# A nanobody at the surface of a head decoration protein

The starting design is a nanobody (VHH) that sets all three CDR loops against a head decoration protein, covering a short helix and neighbouring loops.

Target sequence: MIYNSNAVGMTKEILKRKLGAEYLVPMTIASTEFAYTDVIAAGTPIAADGTVAEDTVVDEYTSVSNAVGILLNDVYSDNPNGSLIKAFAVVNTANCPKNDSVSVITDAVKAALPLVCFE

Starting nanobody: QVQLVESGGGLVQAGGSLRLSCTASGRTFDIRDMAWFRQAPGKERDRVSAIRIYFGNTWYHDSVKGRFTISRDNAKNTVYLQMNSLKPEDTAVYYCAALLREATTLDEDSFYWGQGTQVTVSS

A model of the two together, with the target as the first chain:
């Protein structure tokens, strides 16, 4: 879905608590992530190159994420600049996106971001 | 270094259905997206549908929404396009395309291409 009825964002609040000392960094989302959508949702794990993070199976018991942060707000194709939560934050996992009803916040993502608390 | 083989094209009456298949080989672990394009005679190649292999997210051109369904079988490195309620204007050569994770644009020259399969919908 490209848009809803209002331009005002329906961005879910992904910070469960506003601690005031969250480590946020700027990130430009890679243009290839907008192939078939105009928006990358808040709560999406993002890799260092601005792509959406993916888990890689290392062995039958272990997956590793390339995530370096969690997207703070929705980012749109016409202005692909956003902020990543890297540390010292409490993220509301329930408000992060789901793929086929499964949260994008996997154990591998949590392991890649040890200074972020996922609640 | 990615090879794509399409199959399943043919002649069908309006209102009918076809299922296209595309099997990838080579650097299949590097594939980010698989997509279907189509080109009618004398027209530019158009984007039809795509799927993000890792996440399973799908996209459809408005002209095919509700009629076409893209799906994947990752174990076989294969994507499918189920085409229902076919219309004469769906007549085209259908191309399977693959985008690798290393790609920096969505331009057509960033994709690897199959040879295409003809779909003809008679009235």
């Amino acid at each position: 879905m490209i848009y809803n009825s209002n331009a005002v964002g329906m961005t879910k609040e992904i910070l469960k608590r506003k601690l005031g000392a969250e480590y946020l960094v700027p990130m430009t989302i890679a243009s290839t992530e907008f192939a078939y959508t105009d928006v990358i949702a808040a709560g999406t794990p993002i890799a260092a190159d601005g792509t959406v993070a993916e888990d890689t199976v290392v062995d039958e018991y272990t997956s590793v994420s390339n995530a370096v942060g969690i997207l703070l707000n929705d980012v749109y194709s016409d202005n692909p600049n956003g902020s990543l939560i890297k540390a010292f934050a409490v993220v509301n996992t329930a408000n992060c996106p789901k793929n086929d009803s499964v949260s994008v916040i996997t154990d591998a993502v949590k392991a890649a971001l040890p200074l972020v608390c996922f609640e | 270094q990615v090879q794509l083989v399409e199959s399943g094209g043919g002649l069908v009456q309006a209102g009918g259905s076809l299922r296209l298949s595309c099997t990838a080989s080579g650097r299949t672990f590097d594939i980010r997206d698989m997509a279907w394009f189509r080109q009618a005679p004398g027209k530019e190649r158009d984007r039809v549908s795509a799927i993000r292999i890792y996440f399973g997210n799908t996209w459809y051109h408005d002209s095919v929404k509700g009629r076409f369904t893209i799906s994947r079988d990752n174990a076989k490195n294969t994507v499918y396009l189920q085409m229902n309620s076919l219309k004469p204007e769906d007549t085209a050569v259908y191309y399977c395309a693959a985008l690798l994770r290393e790609a920096t644009t969505l331009d057509e020259d960033s994709f690897y291409w199959g040879q295409g399969t003809q779909v003809t919908v008679s009235s």

All structures and binding effects described here are computed, not measured. Residues are numbered sequentially along each chain, without an antibody scheme.

Binder Arg32, Arg52 and Arg101 form salt bridges with an acidic patch, target Glu33 and Glu54. Binder Ala50 and Trp59 lie against target Tyr36, while binder Tyr54 and Phe55 cover the stretch around target Glu54. Each mutant is made from and compared with the incumbent, the best design so far.

## 1. R101Q and L106D

Binder Arg101 pairs with target Glu54, and binder Leu106 rests on target Thr32 and Ala35. Together, the substitutions are predicted to make the nanobody bind far worse. No reliable pose emerges. Losing both a salt bridge and a nonpolar contact is a plausible cause.

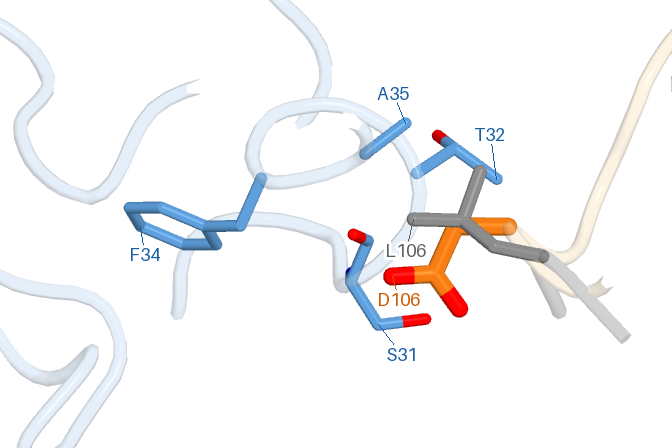
L106D beside target Thr32 and Ala35, with the old side chain gray, the new one orange and target residues blue. Here and below, any dashes link polar atoms that lie close in one sampled model; some don't hold up in repeat predictions, and the text doesn't count them.

## 2. L106F

An aromatic ring replaces the leucine on target Thr32 and Ala35. The thing to know about L106F is that it weakens the predicted interaction. The pose shifts, and the ring meets target Ser31, Phe34 and Ala35, suggesting that it cannot fit where leucine does.

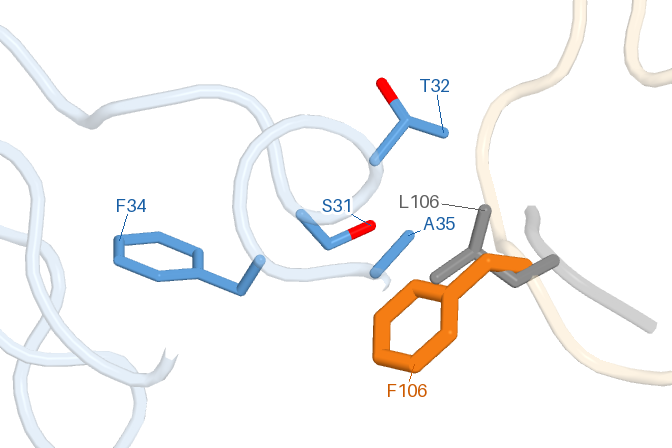
L106F with target Ser31, Thr32, Phe34 and Ala35.

## 3. Y54V and F55H

Binder Tyr54 covers target Glu54 and Asp55, hydrogen-bonding to the latter's backbone; binder Phe55 contacts target Val52, Glu54 and Asn99. Once both are replaced, the nanobody is expected to bind more loosely. Histidine bonds to the backbone of target Ala53 and Asp55, but valine scarcely reaches the surface, which may outweigh that gain.

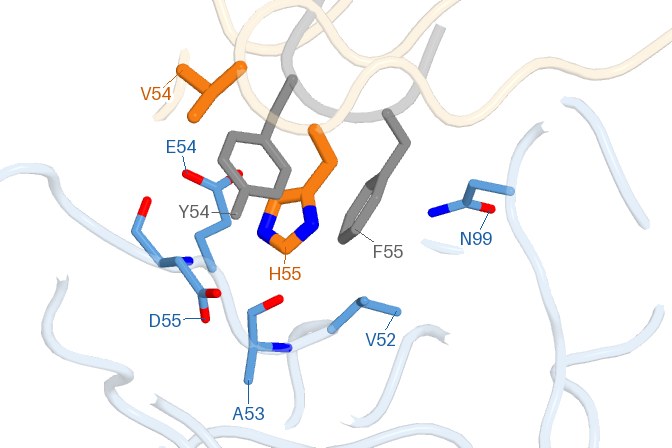
Y54V and F55H with target Val52 to Asp55 and Asn99.

## 4. D33Y and Y54W

Binder Asp33 only grazes target Ala35 and Tyr36, while binder Tyr54 covers target Glu54 and Asp55. The pair leaves predicted binding about the same. The new tyrosine meets target Tyr36; tryptophan keeps its predecessor's packing but loses the hydrogen bond. Gains and losses may cancel, and the incumbent stays.

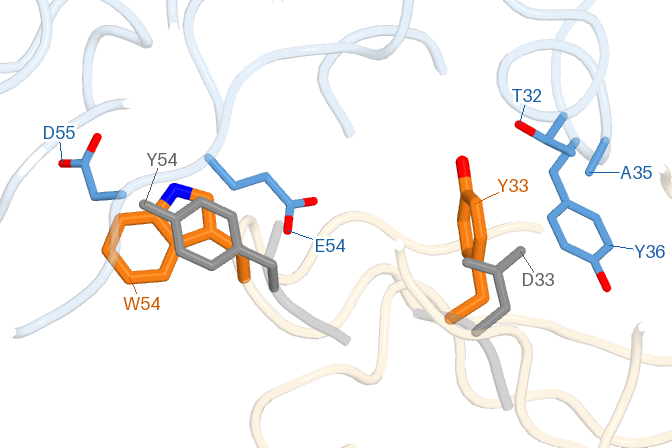
D33Y and Y54W with target Tyr36, Glu54 and Asp55.

## 5. Y54L and R101K

Binder Tyr54 and Arg101 both engage target Glu54, by packing and by charge respectively. Replacing them greatly weakens the modelled interaction. The pose is uncertain, but since lysine is also positive, conserving charge appears insufficient here.

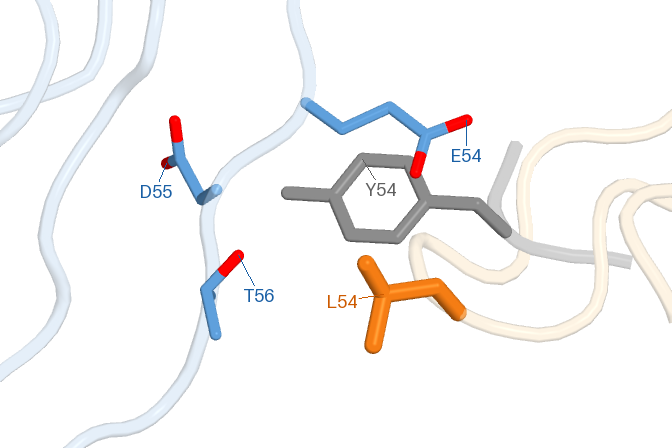
Y54L with target Glu54, Asp55 and Thr56.

## 6. D33N and L106N

Binder Asp33 lies near target Tyr36, and binder Leu106 against target Thr32 and Ala35. Once both become asparagine, predicted binding is much looser. Without a dependable structure, lost nonpolar contact and lost charge both remain possible causes.

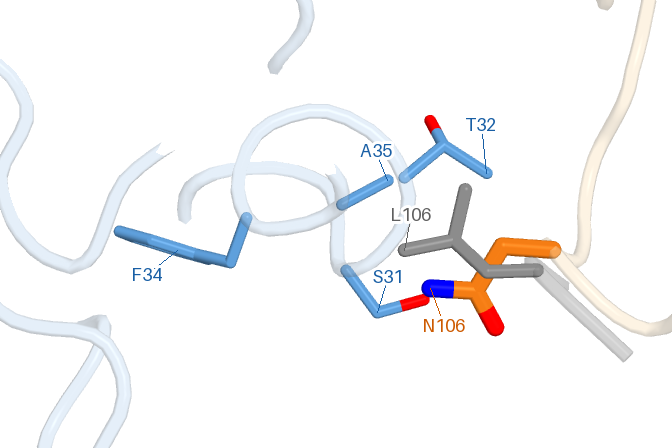
L106N with target Ser31, Thr32, Phe34 and Ala35.

## 7. F55N

Binder Phe55 lays its ring on target Val52 and Glu54, while its backbone bonds to target Asn99. F55N is predicted to make the nanobody bind better, and this mutant becomes the incumbent.

The backbone bond survives. Binder Ala35 and Arg47 now reach target Tyr36, and Arg47 bonds to the backbone of target Phe34. In exchange, binder Arg52 loses its bridge to target Glu54, and binder Tyr54 its bond to target Asp55. Asparagine may let the nanobody settle toward the target's Tyr36 loop.

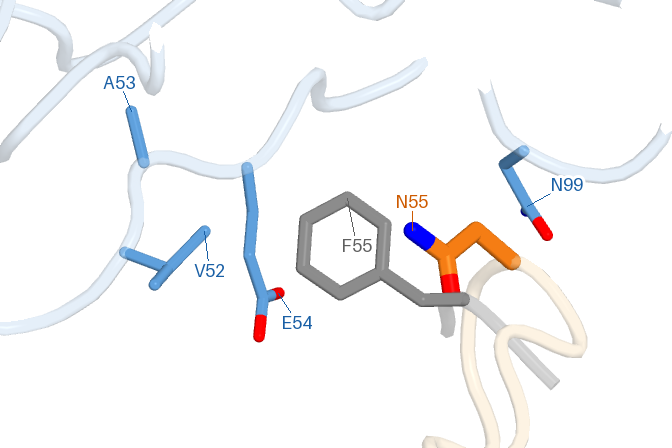
F55N with target Val52, Glu54 and Asn99.

## 8. L99P

Binder Leu99 leans on target Thr32. The thing to know about L99P is that it sharply weakens the computed interaction. No clear pose results. Proline restricts the backbone and lacks an amide hydrogen, so it may distort the base of CDR3.

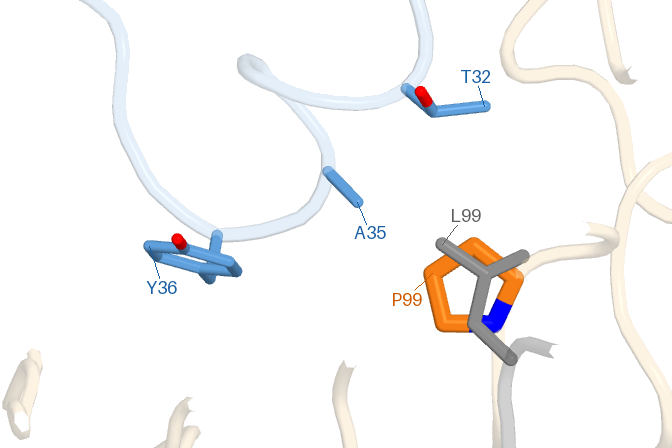
L99P with target Thr32, Ala35 and Tyr36.

## 9. Y54R and L106T

Binder Tyr54 now touches target Glu54 and bonds to the backbone of target Ala53; binder Leu106 meets target Ser31 and Ala35. With both replaced, the nanobody is expected to bind far more loosely. Its placement is unresolved, but an extra positive charge near target acids apparently cannot compensate for the lost side chains.

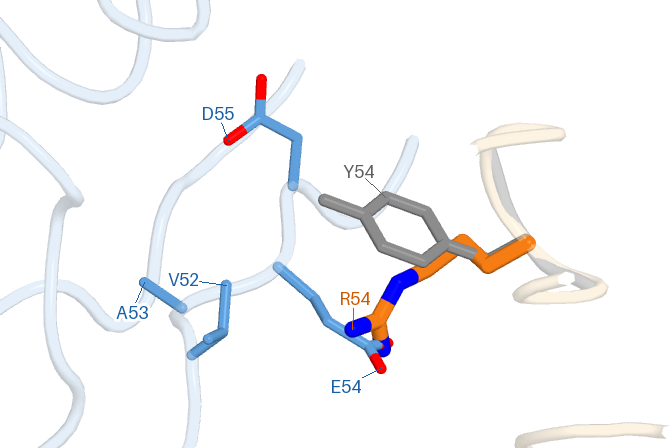
Y54R laid onto the earlier design's pose, with target Val52 to Asp55.

## 10. R32M

Binder Arg32 hydrogen-bonds to the backbone and side chain of target Thr32 and pairs with target Glu33. R32M makes predicted binding far worse. No trustworthy pose remains. Methionine offers length without charge or hydrogen-bond donors, so the guanidinium group is probably what matters.

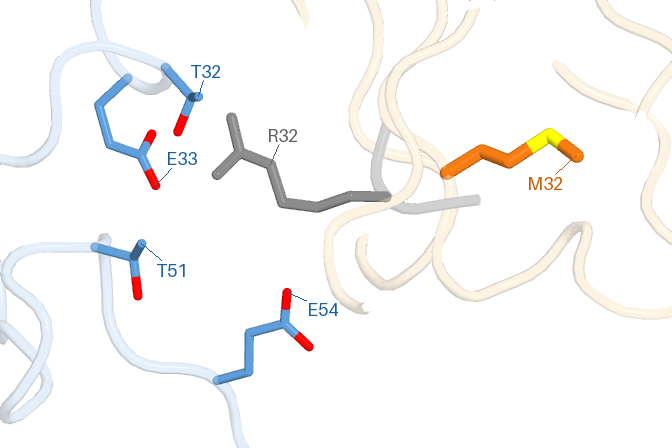
R32M laid onto the earlier design's pose, with target Thr32 and Glu33.

## 11. R32Q and L99Q

Binder Arg32 and Leu99 both contact target Thr32, and the arginine also bridges to target Glu33. Two glutamines severely weaken the modelled interaction. The complex is poorly defined; as with R32M, the missing charge may contribute.

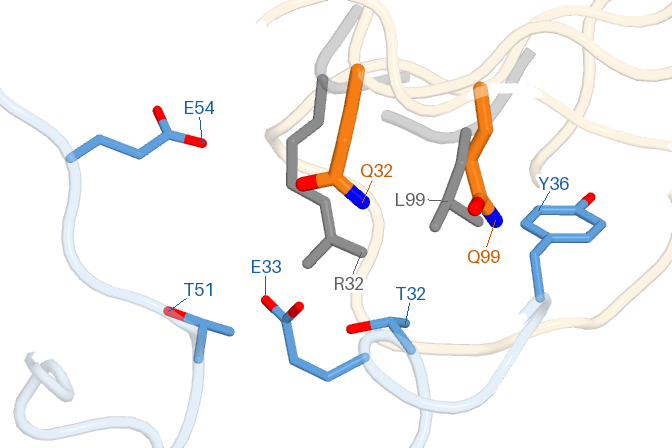
R32Q and L99Q with target Thr32, Glu33 and Tyr36.

## 12. D33L

In the incumbent, binder Asp33 touches and hydrogen-bonds to target Tyr36. Once leucine takes its place, the nanobody is predicted to bind far more loosely. No pose is secure. A polar group may be needed here, which would fit the earlier tolerance of tyrosine alongside Y54W.

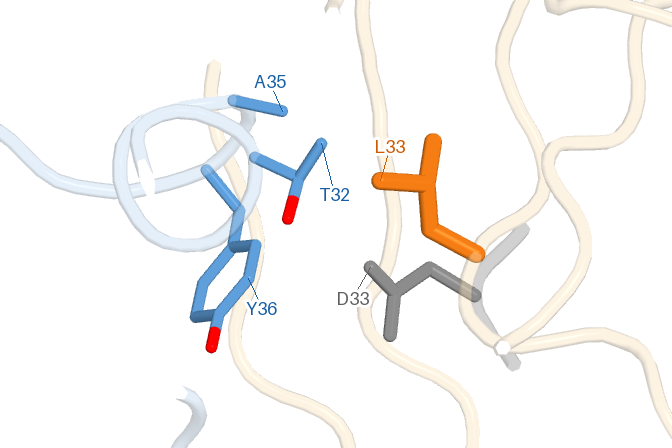
D33L with target Thr32, Ala35 and Tyr36.

## 13. T58K and L99M

Binder Thr58 has no lasting target contact, while binder Leu99 rests on target Thr32. These substitutions make predicted binding better, and both are carried forward. Lysine forms a salt bridge with target Asp100, methionine retains the Thr32 contact, and binder Arg101 adds packing against target Glu54. The new ion pair is a plausible explanation, although neither substitution is tested alone.

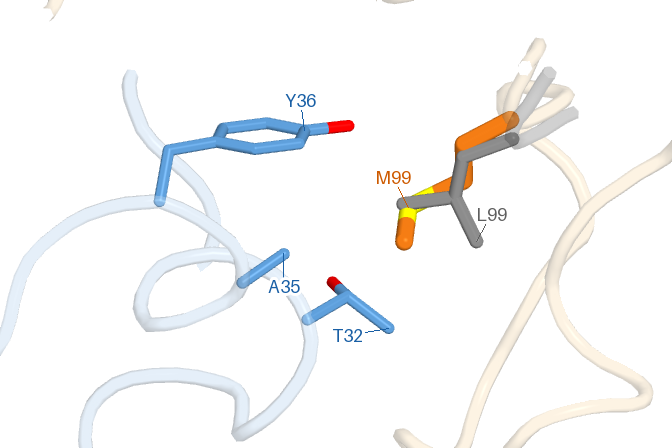
L99M with target Thr32, Ala35 and Tyr36.

## 14. N57Y and T104E

Binder Asn57 just brushes target Asn99, as binder Thr104 does target Ser31 and Thr32. The thing to know about this pair is that it strengthens the predicted interaction, so both join the incumbent. Tyrosine lies against target Asn99, while glutamate stays peripheral. The ring's added surface may help, but the two contributions cannot be separated.

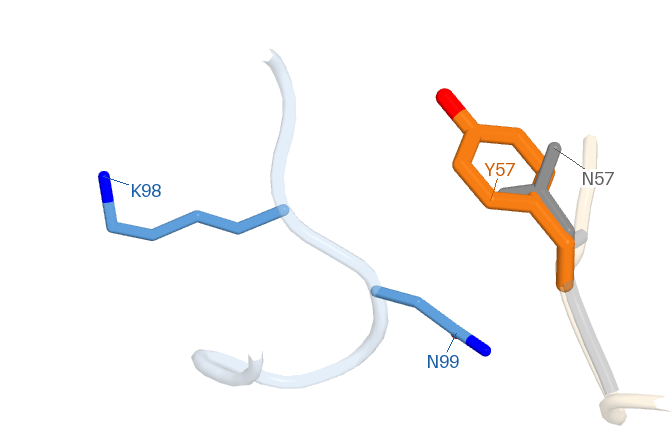
N57Y with target Lys98 and Asn99.

## 15. F111W

Binder Phe111 sits against target Tyr36. Once it becomes tryptophan, modelled binding is looser. The larger ring also reaches target Ala35, while binder Leu106 gains contact with target Thr32 and loses its backbone bond to target Ser31. The extra bulk may nudge CDR3 out of place.

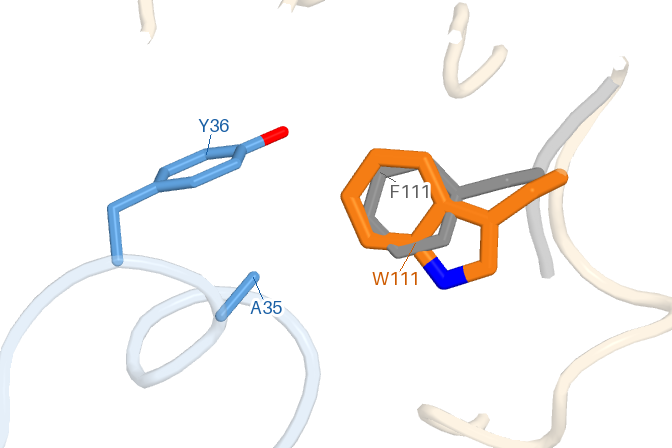
F111W with target Ala35 and Tyr36.

## 16. R52V and N55M

Binder Arg52 pairs with target Glu33, and the backbone of binder Asn55 bonds to target Asn99. The substitutions are predicted to make binding far worse. No convincing pose is found; the lost salt bridge is suspect, though methionine may also be responsible.

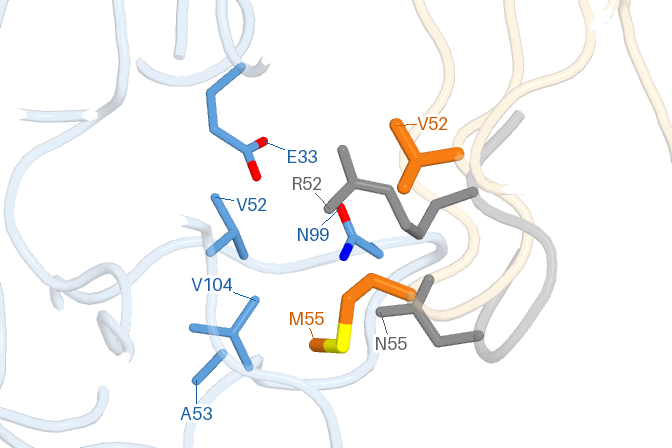
R52V and N55M with target Glu33, Val52 and Asn99.

## 17. Y54L and L106S

Binder Tyr54 contacts target Ala53 to Asp55, and binder Leu106 engages target Ser31 and Ala35. Replacing both weakens the computed interaction. The new leucine keeps only target Glu54, and serine only target Ala35. Reduced coverage probably outweighs the bridge that binder Arg52 regains to target Glu54.

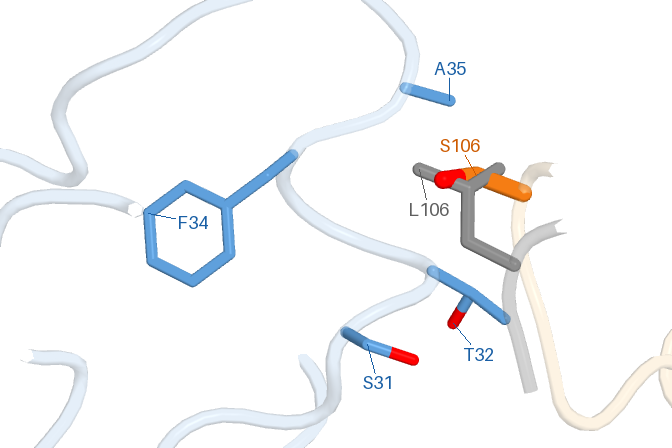
L106S with target Ser31, Thr32, Phe34 and Ala35.

## What the target asks of a binder

The best design is mutant 14, carrying F55N, N57Y, T58K, L99M and T104E. It has a confidently modelled interface and is predicted to bind far better than the start.

Final sequence: QVQLVESGGGLVQAGGSLRLSCTASGRTFDIRDMAWFRQAPGKERDRVSAIRIYNGYKWYHDSVKGRFTISRDNAKNTVYLQMNSLKPEDTAVYYCAAMLREAETLDEDSFYWGQGTQVTVSS

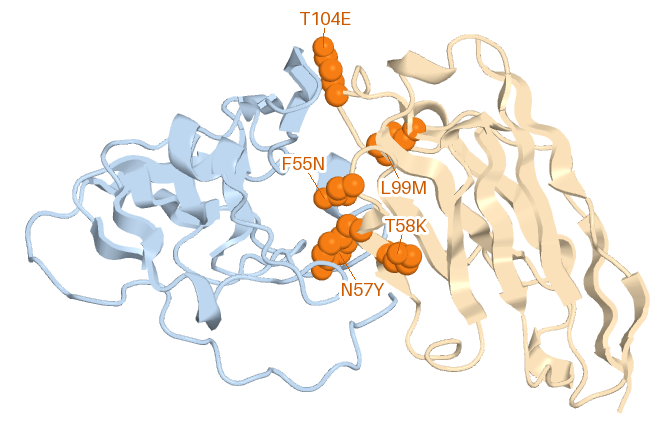
The final complex, with the target pale blue, the binder pale orange and side chains that differ from the start as orange spheres.

The predictions favor positive side chains facing the target's acids: binder Arg32 and Arg52 at Glu33, Arg101 at Glu54, and Lys58 at Asp100. Of these, only Arg32 is tested alone. Target Tyr36 is enclosed by binder Ala35, Phe37, Arg47, Ala50, Trp59 and Phe111, with Asp33 as its polar partner.

Elsewhere on the binder, they favor aromatic rings at 54 and 57, asparagine at 55, leucine or methionine at 99, and leucine at 106, though much of this evidence comes from paired substitutions. They argue against neutralizing the interface arginines, placing leucine at 33 or proline at 99, and enlarging 106 or 111. Every mutant with a polar residue at 106 also has weaker predicted binding, always alongside a second substitution.